Student: A methionine stands out beside small alanines on one helix of the target, the MftR C-terminal domain-containing protein from Mycolicibacterium. The binder is an 80-residue helical minibinder.

The target sequence is MEPVLALSVQRFLKLASEWPAELSLAEHMAVYTAAHPLTDQELADEISALRIATLSVSEPALRTAYLMVHDEMERGFIPVLAARLRLPEDDLTVRLSAAAVTAAFRVVDEDVGRRAILEKEKVTQQEALALVDRAIRDATNGRLGGPVPS

The starting binder is MDPFEELEEFAEEFGFPVDTENLTIETLLDVLRKFNEKMRELLEEAEGDDEKEIEIERKMRAFAYVFFDVLAELLREEAQ

Backbone model:
């Protein structure tokens, strides 16, 4: 049985592997999550991941391990981006895009975690996806924020 | 596999105590601090030996997944 965070990485990479050419990543995530609602266990896992992200901001010992998991996600995303952009996996653009997407998810998770867990605010999935979409568009100069260029 | 059992295996391998039956988030963080200190020591001893450094990094990554599984379970129990 896979660890909870490894399963979250694998869940993201599966979603990414099904990413259609006509959608931005954020659009795909919105459609995918609407079509595949989380089970109670999956929801509990996502809430636990959000609490872990929040805790990692204030615990230096945890921060290192947390970032190692995100490094694994980034490396796994590279083949998906290389195929989508029609570039080699070692291309700087591919590597920068993978880093930008992963960092956007991490920072949004940390912000949502602080707001929802520590400050008891309601943060909707739609709001979180909009933050990710904007961060990805800004970091990739729009390259991943829309349909695949021809 | 049971992540508490896997944590005990790491504790035995690297020689730090863990009481998985009375584990709290605070004591689990202590385990992580001891593991990180041990890994830092091993990396210093392995300086210049690429094969040893790679193996130590593998252990750190494996531990991170086990640690987060245990942490996630403790957080679920706290929410109940």
């Amino acid at each position: 049985m896979e660890p909870v965070l490894a399963l979250s990485v694998q869940r993201f990479l599966k979603l990414a592997s099904e990413w259609p050419a006509e959608l931005s990543l954020a659009e795909h995530m919105a459609v995918y999550t609407a079509a595949h609602p989380l089970t109670d266990q999956e929801l509990a896992d996502e809430i636990s991941a959000l609490r872990i992200a929040t805790l990692s901001v204030s615990e230096p010992a945890l921060r290192t391990a947390y970032l190692m998991v995100h490094d694994e996600m980034e490396r796994g995303f590279i083949p998906v981006l290389a195929a989508r952009l029609r570039l080699p996996e070692d291309d700087l653009t591919v590597r920068l895009s993978a880093a930008a997407v992963t960092a956007a998810f991490r920072v949004v998770d940390e912000d949502v975690g602080r707001r929802a867990i520590l400050e008891k605010e309601k943060v909707t999935q739609q709001e979180a996806l909009a933050l990710v979409d904007r961060a990805i568009r800004d970091a990739t100069n729009g390259r991943l924020g829309g349909p695949v260029p021809s | 596999m049971d992540p508490f059992e896997e944590l005990e295996e790491f504790a035995e391998e690297f020689g730090f105590p863990v009481d998985t039956e009375n584990l709290t988030i605070e004591t689990l963080l202590d385990v992580l601090r001891k593991f990180n200190e041990k890994m830092r020591e091993l990396l210093e001893e392995a300086e210049g030996d690429d094969e040893k450094e790679i193996e130590i990094e593998r252990k750190m990554r494996a531990f991170a997944y086990v640690f987060f599984d245990v942490l996630a379970e403790l957080l679920r129990e706290e929410a109940q």

How does the binder meet that surface?

Tutor: Every structure and outcome here is computed, and none is confirmed by experiment. The binder's third helix lies against that methionine, M68, and sets F68 among target L5, I52, L62, A65, Y66 and V69. Its second helix meets target E59, A61 and L62. Each candidate mutates the incumbent, the best binder so far.

Student: I'm curious whether A64->Q, A72->M and R76->V leave the target bound more firmly than the starting design does.

Tutor: No, less firmly, the prediction says. In the incumbent's third helix, A64 rests on target A65, A72 touches target V4, and R76 forms a salt bridge with target D45. The candidate has no reliable placement on the target. Crowding at the alanine sites or the lost charge could each be responsible.

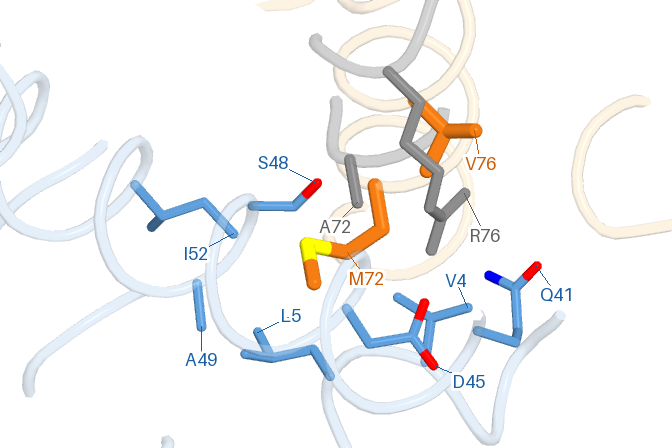
A72->M and R76->V near target V4, D45 and S48, with old side chains gray, new ones orange and target residues blue. Each close-up shows one of several predicted models, with close polar atoms joined by dashes; a bond that most other predictions lack is treated as absent in the text.

Student: Do V66->T and A72->T make this a weaker binder?

Tutor: Yes, it is predicted to be weaker. Binder V66 has no lasting contact with the target, while A72 lies against target V4. With both threonines, the binding arrangement is uncertain. A polar group at 66 might disturb the binder's own packing, but the two effects cannot be separated.

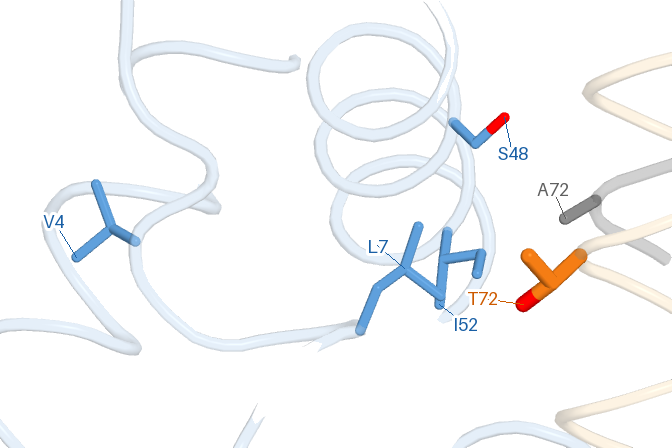
A72->T with target V4, L7, S48 and I52.

Student: Are R33->N, A72->H and R76->F harmful or helpful?

Tutor: Harmful, apparently, in the model. The arginines pair with target E59 and D45, and neither replacement keeps the charge. Histidine also puts a ring where alanine meets target V4. No dependable complex emerges, and the lost salt bridges are a plausible cause.

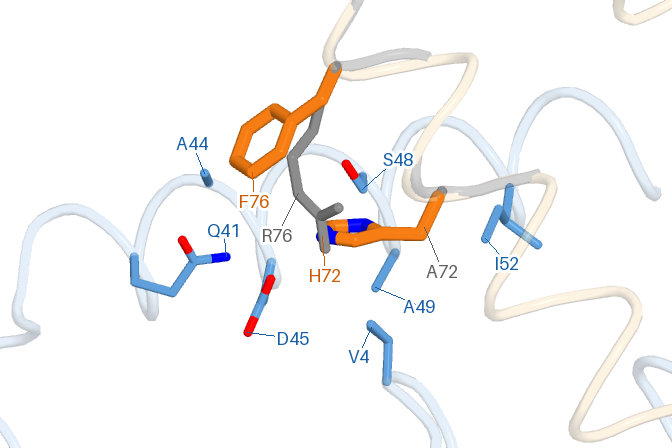
A72->H and R76->F, laid onto the incumbent's pose, near target V4, D45 and S48.

Student: Is the binder worse after E57->D and D69->Q?

Tutor: No, it is expected to bind about the same. Binder E57 only grazes target M68, and the shorter aspartate loses that touch. Q69 still rests on target P3 but gives up D69's hydrogen bond to the backbone of target V4. Elsewhere, binder R61 gains a salt bridge with target E72 and L75 reaches target I52, while Y65 leaves target V69. These changes may cancel, and the incumbent stays.

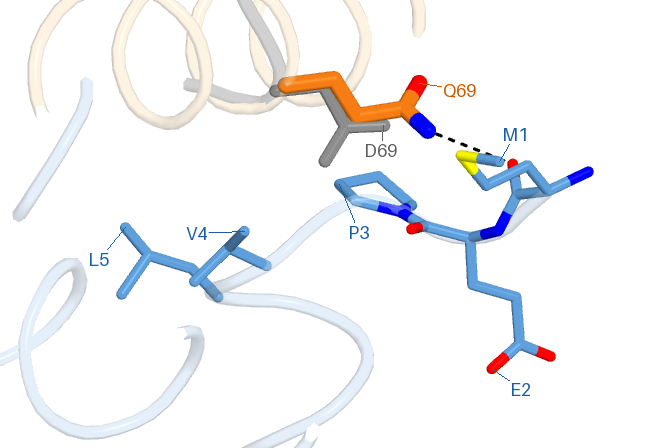
D69->Q beside target P3, V4 and L5.

Student: Does K34->R leave the target held more firmly?

Tutor: No, just as firmly, by prediction. Neither residue at this second-helix position keeps contact with the target, and the charge is unchanged. The mutation is not kept.

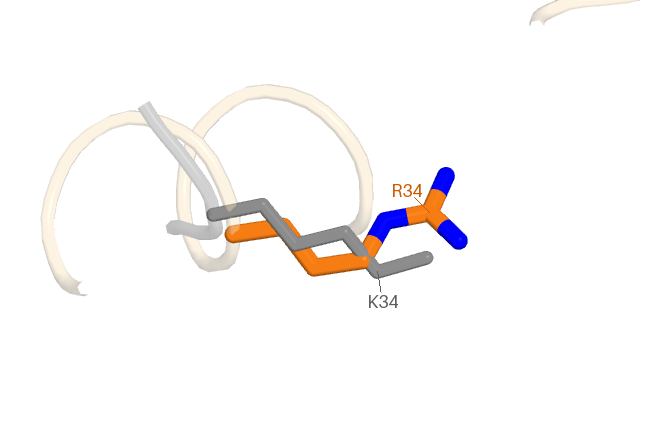
K34->R, with no target residue near enough to be drawn.

Student: Do I25->V, N36->F and A72->T weaken binding?

Tutor: No, predicted binding is stronger, and all three carry forward. On the second helix, N36 hydrogen-bonds to the backbone of target A61, whereas F36 spreads over target A61, T64, A65 and M68. Alanines leave room for a ring, and methionine offers it a pliable nonpolar neighbor. T72 touches target S48 instead of V4, and binder position 25 stays off the interface. Binder Y65 leaves target P3, and L71 leaves target L62. F36 is a tempting explanation, though it is not isolated. Evidently T72, also in the earlier threonine pair, can be accommodated.

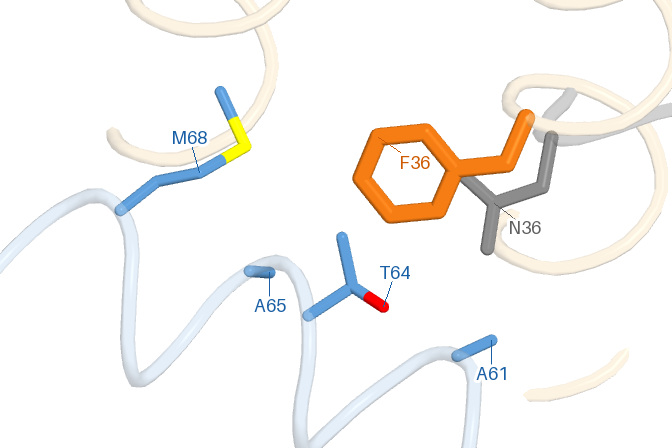
N36->F with target A61, T64, A65 and M68.

Student: Is R76->K helpful or harmful?

Tutor: Helpful, the model suggests, and it joins the incumbent. Lysine keeps the salt bridge to target D45 and adds packing against target A44. Binder Y65 regains target P3, while M60 slips off target M68. The slimmer side chain may suit this spot by laying its carbons on the alanine while its charge reaches the aspartate.

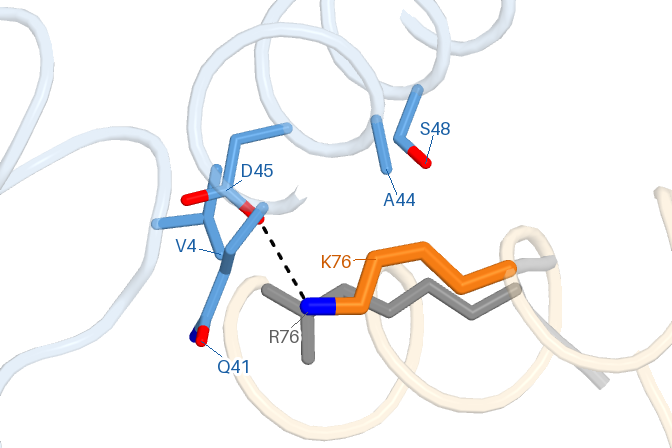
R76->K with target Q41, A44, D45 and S48.

Student: Does A64->Y give a worse binder than the incumbent?

Tutor: Yes, it is predicted to bind worse. Binder A64 only brushes target A65. Tyrosine covers target A65 and M68, but binder F36 loses its contact with A65. The two rings probably compete for the same patch, so the added contact is no advantage. Alanine stays.

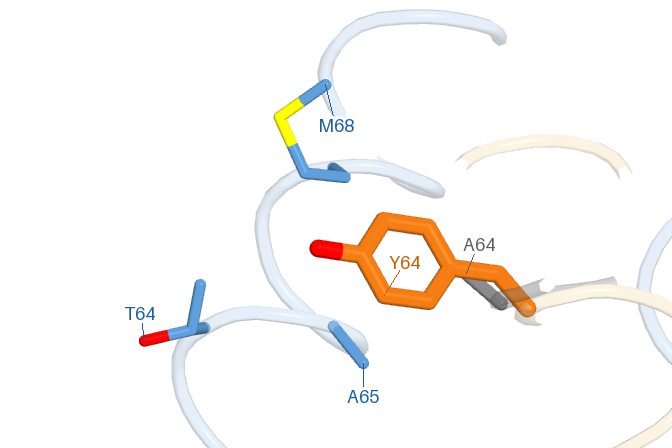
A64->Y with target T64, A65 and M68.

Student: I'd like your view on whether Y65->F, F67->W and K76->R hold the target more firmly.

Tutor: No, far less firmly in the prediction. Without its hydroxyl, binder F65 cannot hydrogen-bond to target E72. It still lies against target V69 and E72 but leaves P3 and A6. W67 meets target L62 as F67 does, and R76 keeps target D45 but loses A44. Binder T72 and L75 also let go of target S48 and R51, while M60 and A64 gain packing. The third helix may be sitting differently. Undoing the favorable lysine probably contributes, but the blame cannot be divided.

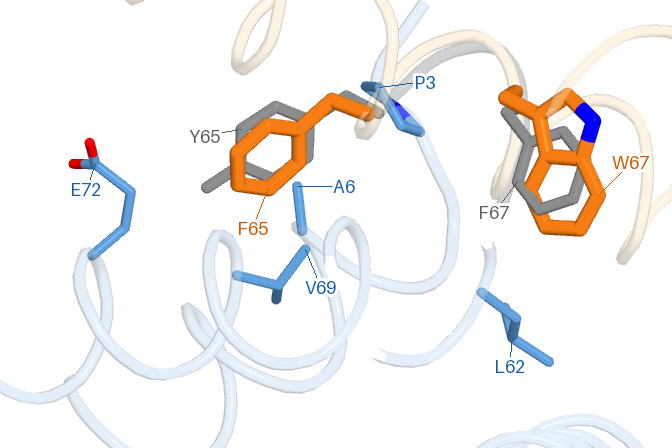
Y65->F and F67->W with target P3, L62, V69 and E72.

Student: Do L29->I and I56->L make the binder weaker?

Tutor: No, stronger by prediction, and both are kept. Binder L29 lies against target E59 and L62, while I29 touches only E59. Position 56 has no stable target contact either way. The contacts do not explain this gain.

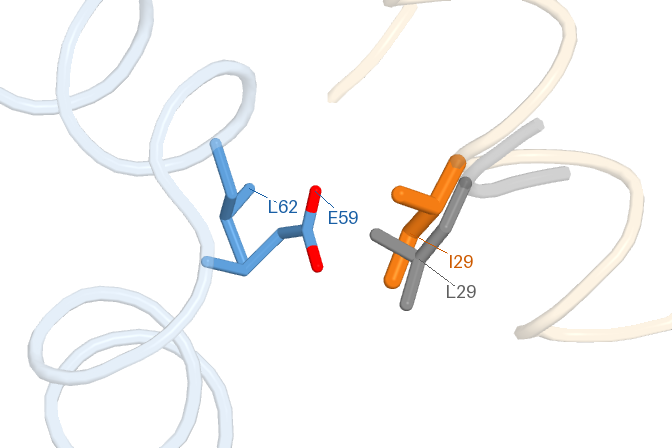
L29->I with target E59 and L62.

Student: Are Y65->I, L71->E and T72->Y harmful or helpful?

Tutor: Very harmful, according to the model, which finds no convincing fit. Isoleucine cannot make Y65's hydrogen bond to target E72. Glutamate puts a charge where L71 meets nonpolar target I52, and tyrosine needs much more room than T72 beside target S48. Any of these could be costly.

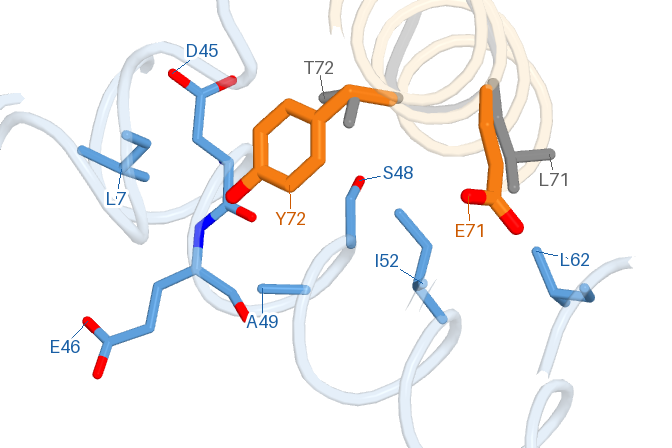
T72->Y and L71->E, laid onto the incumbent's pose, near target S48, I52 and L62.

Student: Is the binder worse after I29->K?

Tutor: Yes, its predicted binding is much worse. Binder I29 rests against target E59, so a lysine might seem a natural partner, yet the complex loses any well-defined arrangement. Since leucine and isoleucine both serve here, the position probably needs nonpolar packing, and binder R33 already supplies a charge for E59.

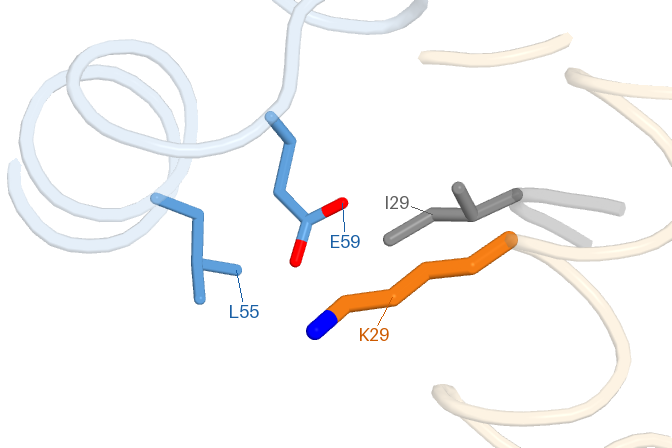
I29->K with target L55 and E59.

Student: Do D69->E, K76->M and E78->V leave the target bound more firmly?

Tutor: No, far less firmly, as computed. Binder D69 only skims target V4 and L5, but K76 and E78 form salt bridges with target D45 and R51. Methionine and valine can form neither, and the candidate's placement becomes unreliable. Removing both pairs from this end of the helix is a likely cause, though none of the mutations is tested alone.

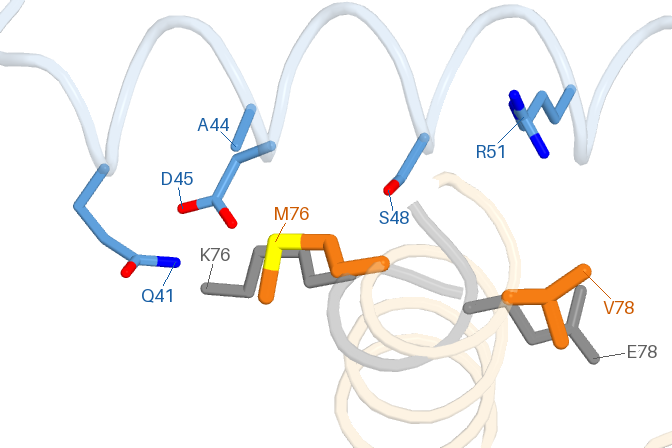
K76->M and E78->V with target A44, D45 and R51.

Student: Do E6->Y, F36->H and D69->S weaken the binder?

Tutor: Yes, the model makes it much weaker. Y6, on the first helix, gains a contact with target M1. S69 rests on target P3 and V4 and hydrogen-bonds to the V4 backbone, and binder M60 returns to target M68. However, H36 keeps only target A61 and T64, losing A65 and M68. The smaller, more polar ring may cover this patch poorly, though the other mutations could also matter.

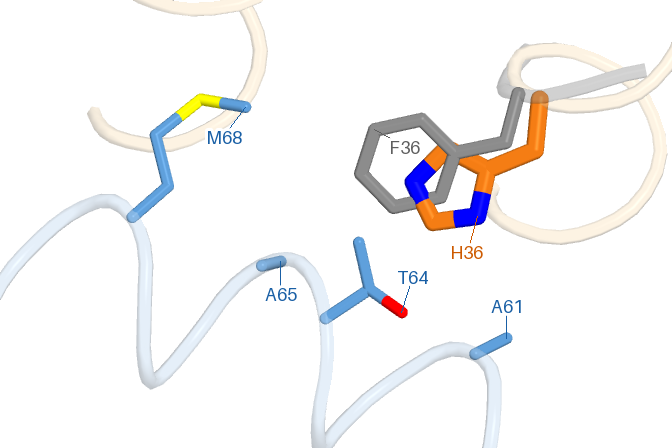
F36->H with target A61, T64, A65 and M68.

Student: Are M60->R, R61->K and A64->V helpful or harmful?

Tutor: Helpful, the prediction indicates, and all three enter the incumbent. R60 lies along target M68, which M60 hardly reaches. K61 trades R61's contact with M68 for a salt bridge to target E72, though it sits near the like charge of target R75. V64 fills in against target A65 and M68 and, unlike tyrosine, leaves binder F36 on A65. Binder Y65 loses its packing on target E72. Closer coverage and the new charge pair may share the credit.

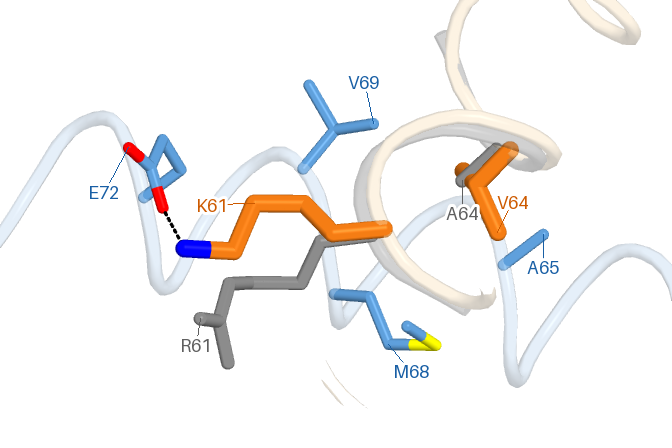
R61->K and A64->V with target A65, M68, V69 and E72.

Student: Is the binder worse after F67->L, E73->M and K76->N?

Tutor: No, predicted binding is about the same, so the incumbent stays. L67 makes only slight contact with target L62 compared with F67, but binder L32 and L71 move onto it, L32 leaving target A65. Position 73 stays clear of the target. N76 keeps target A44 and replaces the salt bridge with hydrogen bonds to target D45 and S48, which suggests that a neutral polar group can serve here.

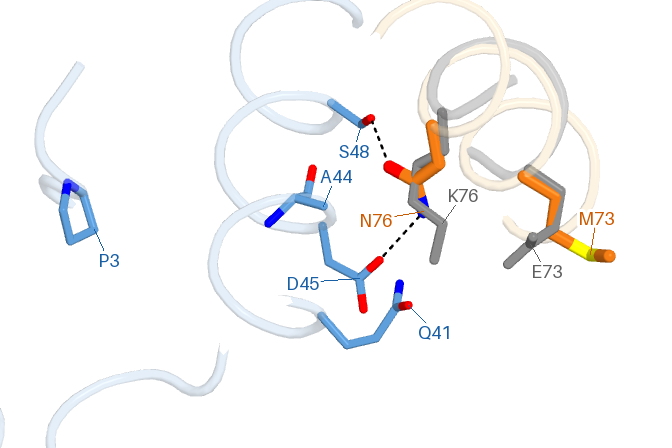
K76->N and E73->M with target A44, D45 and S48.

Student: Which design is best overall?

Tutor: The incumbent, carrying I25->V, L29->I, N36->F, I56->L, M60->R, R61->K, A64->V, A72->T and R76->K. Its modelled interface is confident, and it is predicted to bind far better than the start.

Its sequence is MDPFEELEEFAEEFGFPVDTENLTVETLIDVLRKFFEKMRELLEEAEGDDEKEIELERKRKAFVYVFFDVLTELLKEEAQ

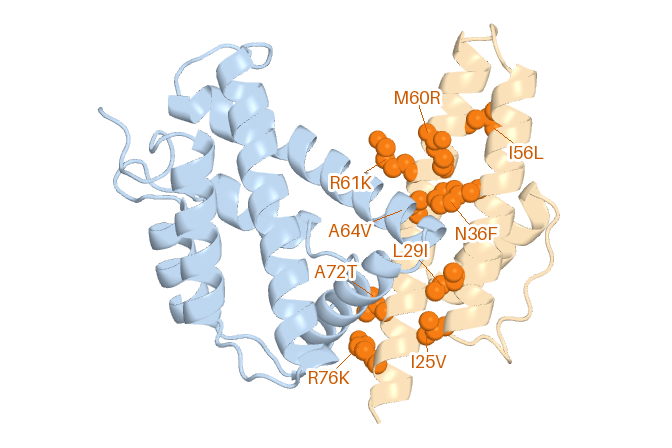
The whole final complex, with the target pale blue, the binder pale orange and side chains that differ from the start as orange spheres.

Student: What does this target want from a binder?

Tutor: The predictions favor a nonpolar center with polar partners around it. Binder F68, never mutated, sits among target I52, L62, A65, Y66 and V69, flanked by Y65, F67, L71 and L75. The patch around target A65 and M68 suits phenylalanine at binder 36 and a compact valine at 64, with R60 alongside. Position 29 favors a branched nonpolar residue.

Around that center, binder R33, K61, K76 and E78 pair with target E59, E72, D45 and R51. At 76, lysine is favored over arginine, and asparagine appears tolerable.

The clearest things to avoid are lysine at 29 and tyrosine at 64, each unfavorable alone. On the weaker evidence of combined mutations, the predictions also disfavor histidine at 36, replacing Y65, a charge at 71, bulky residues at 72, and nonpolar replacements at 76 and 78.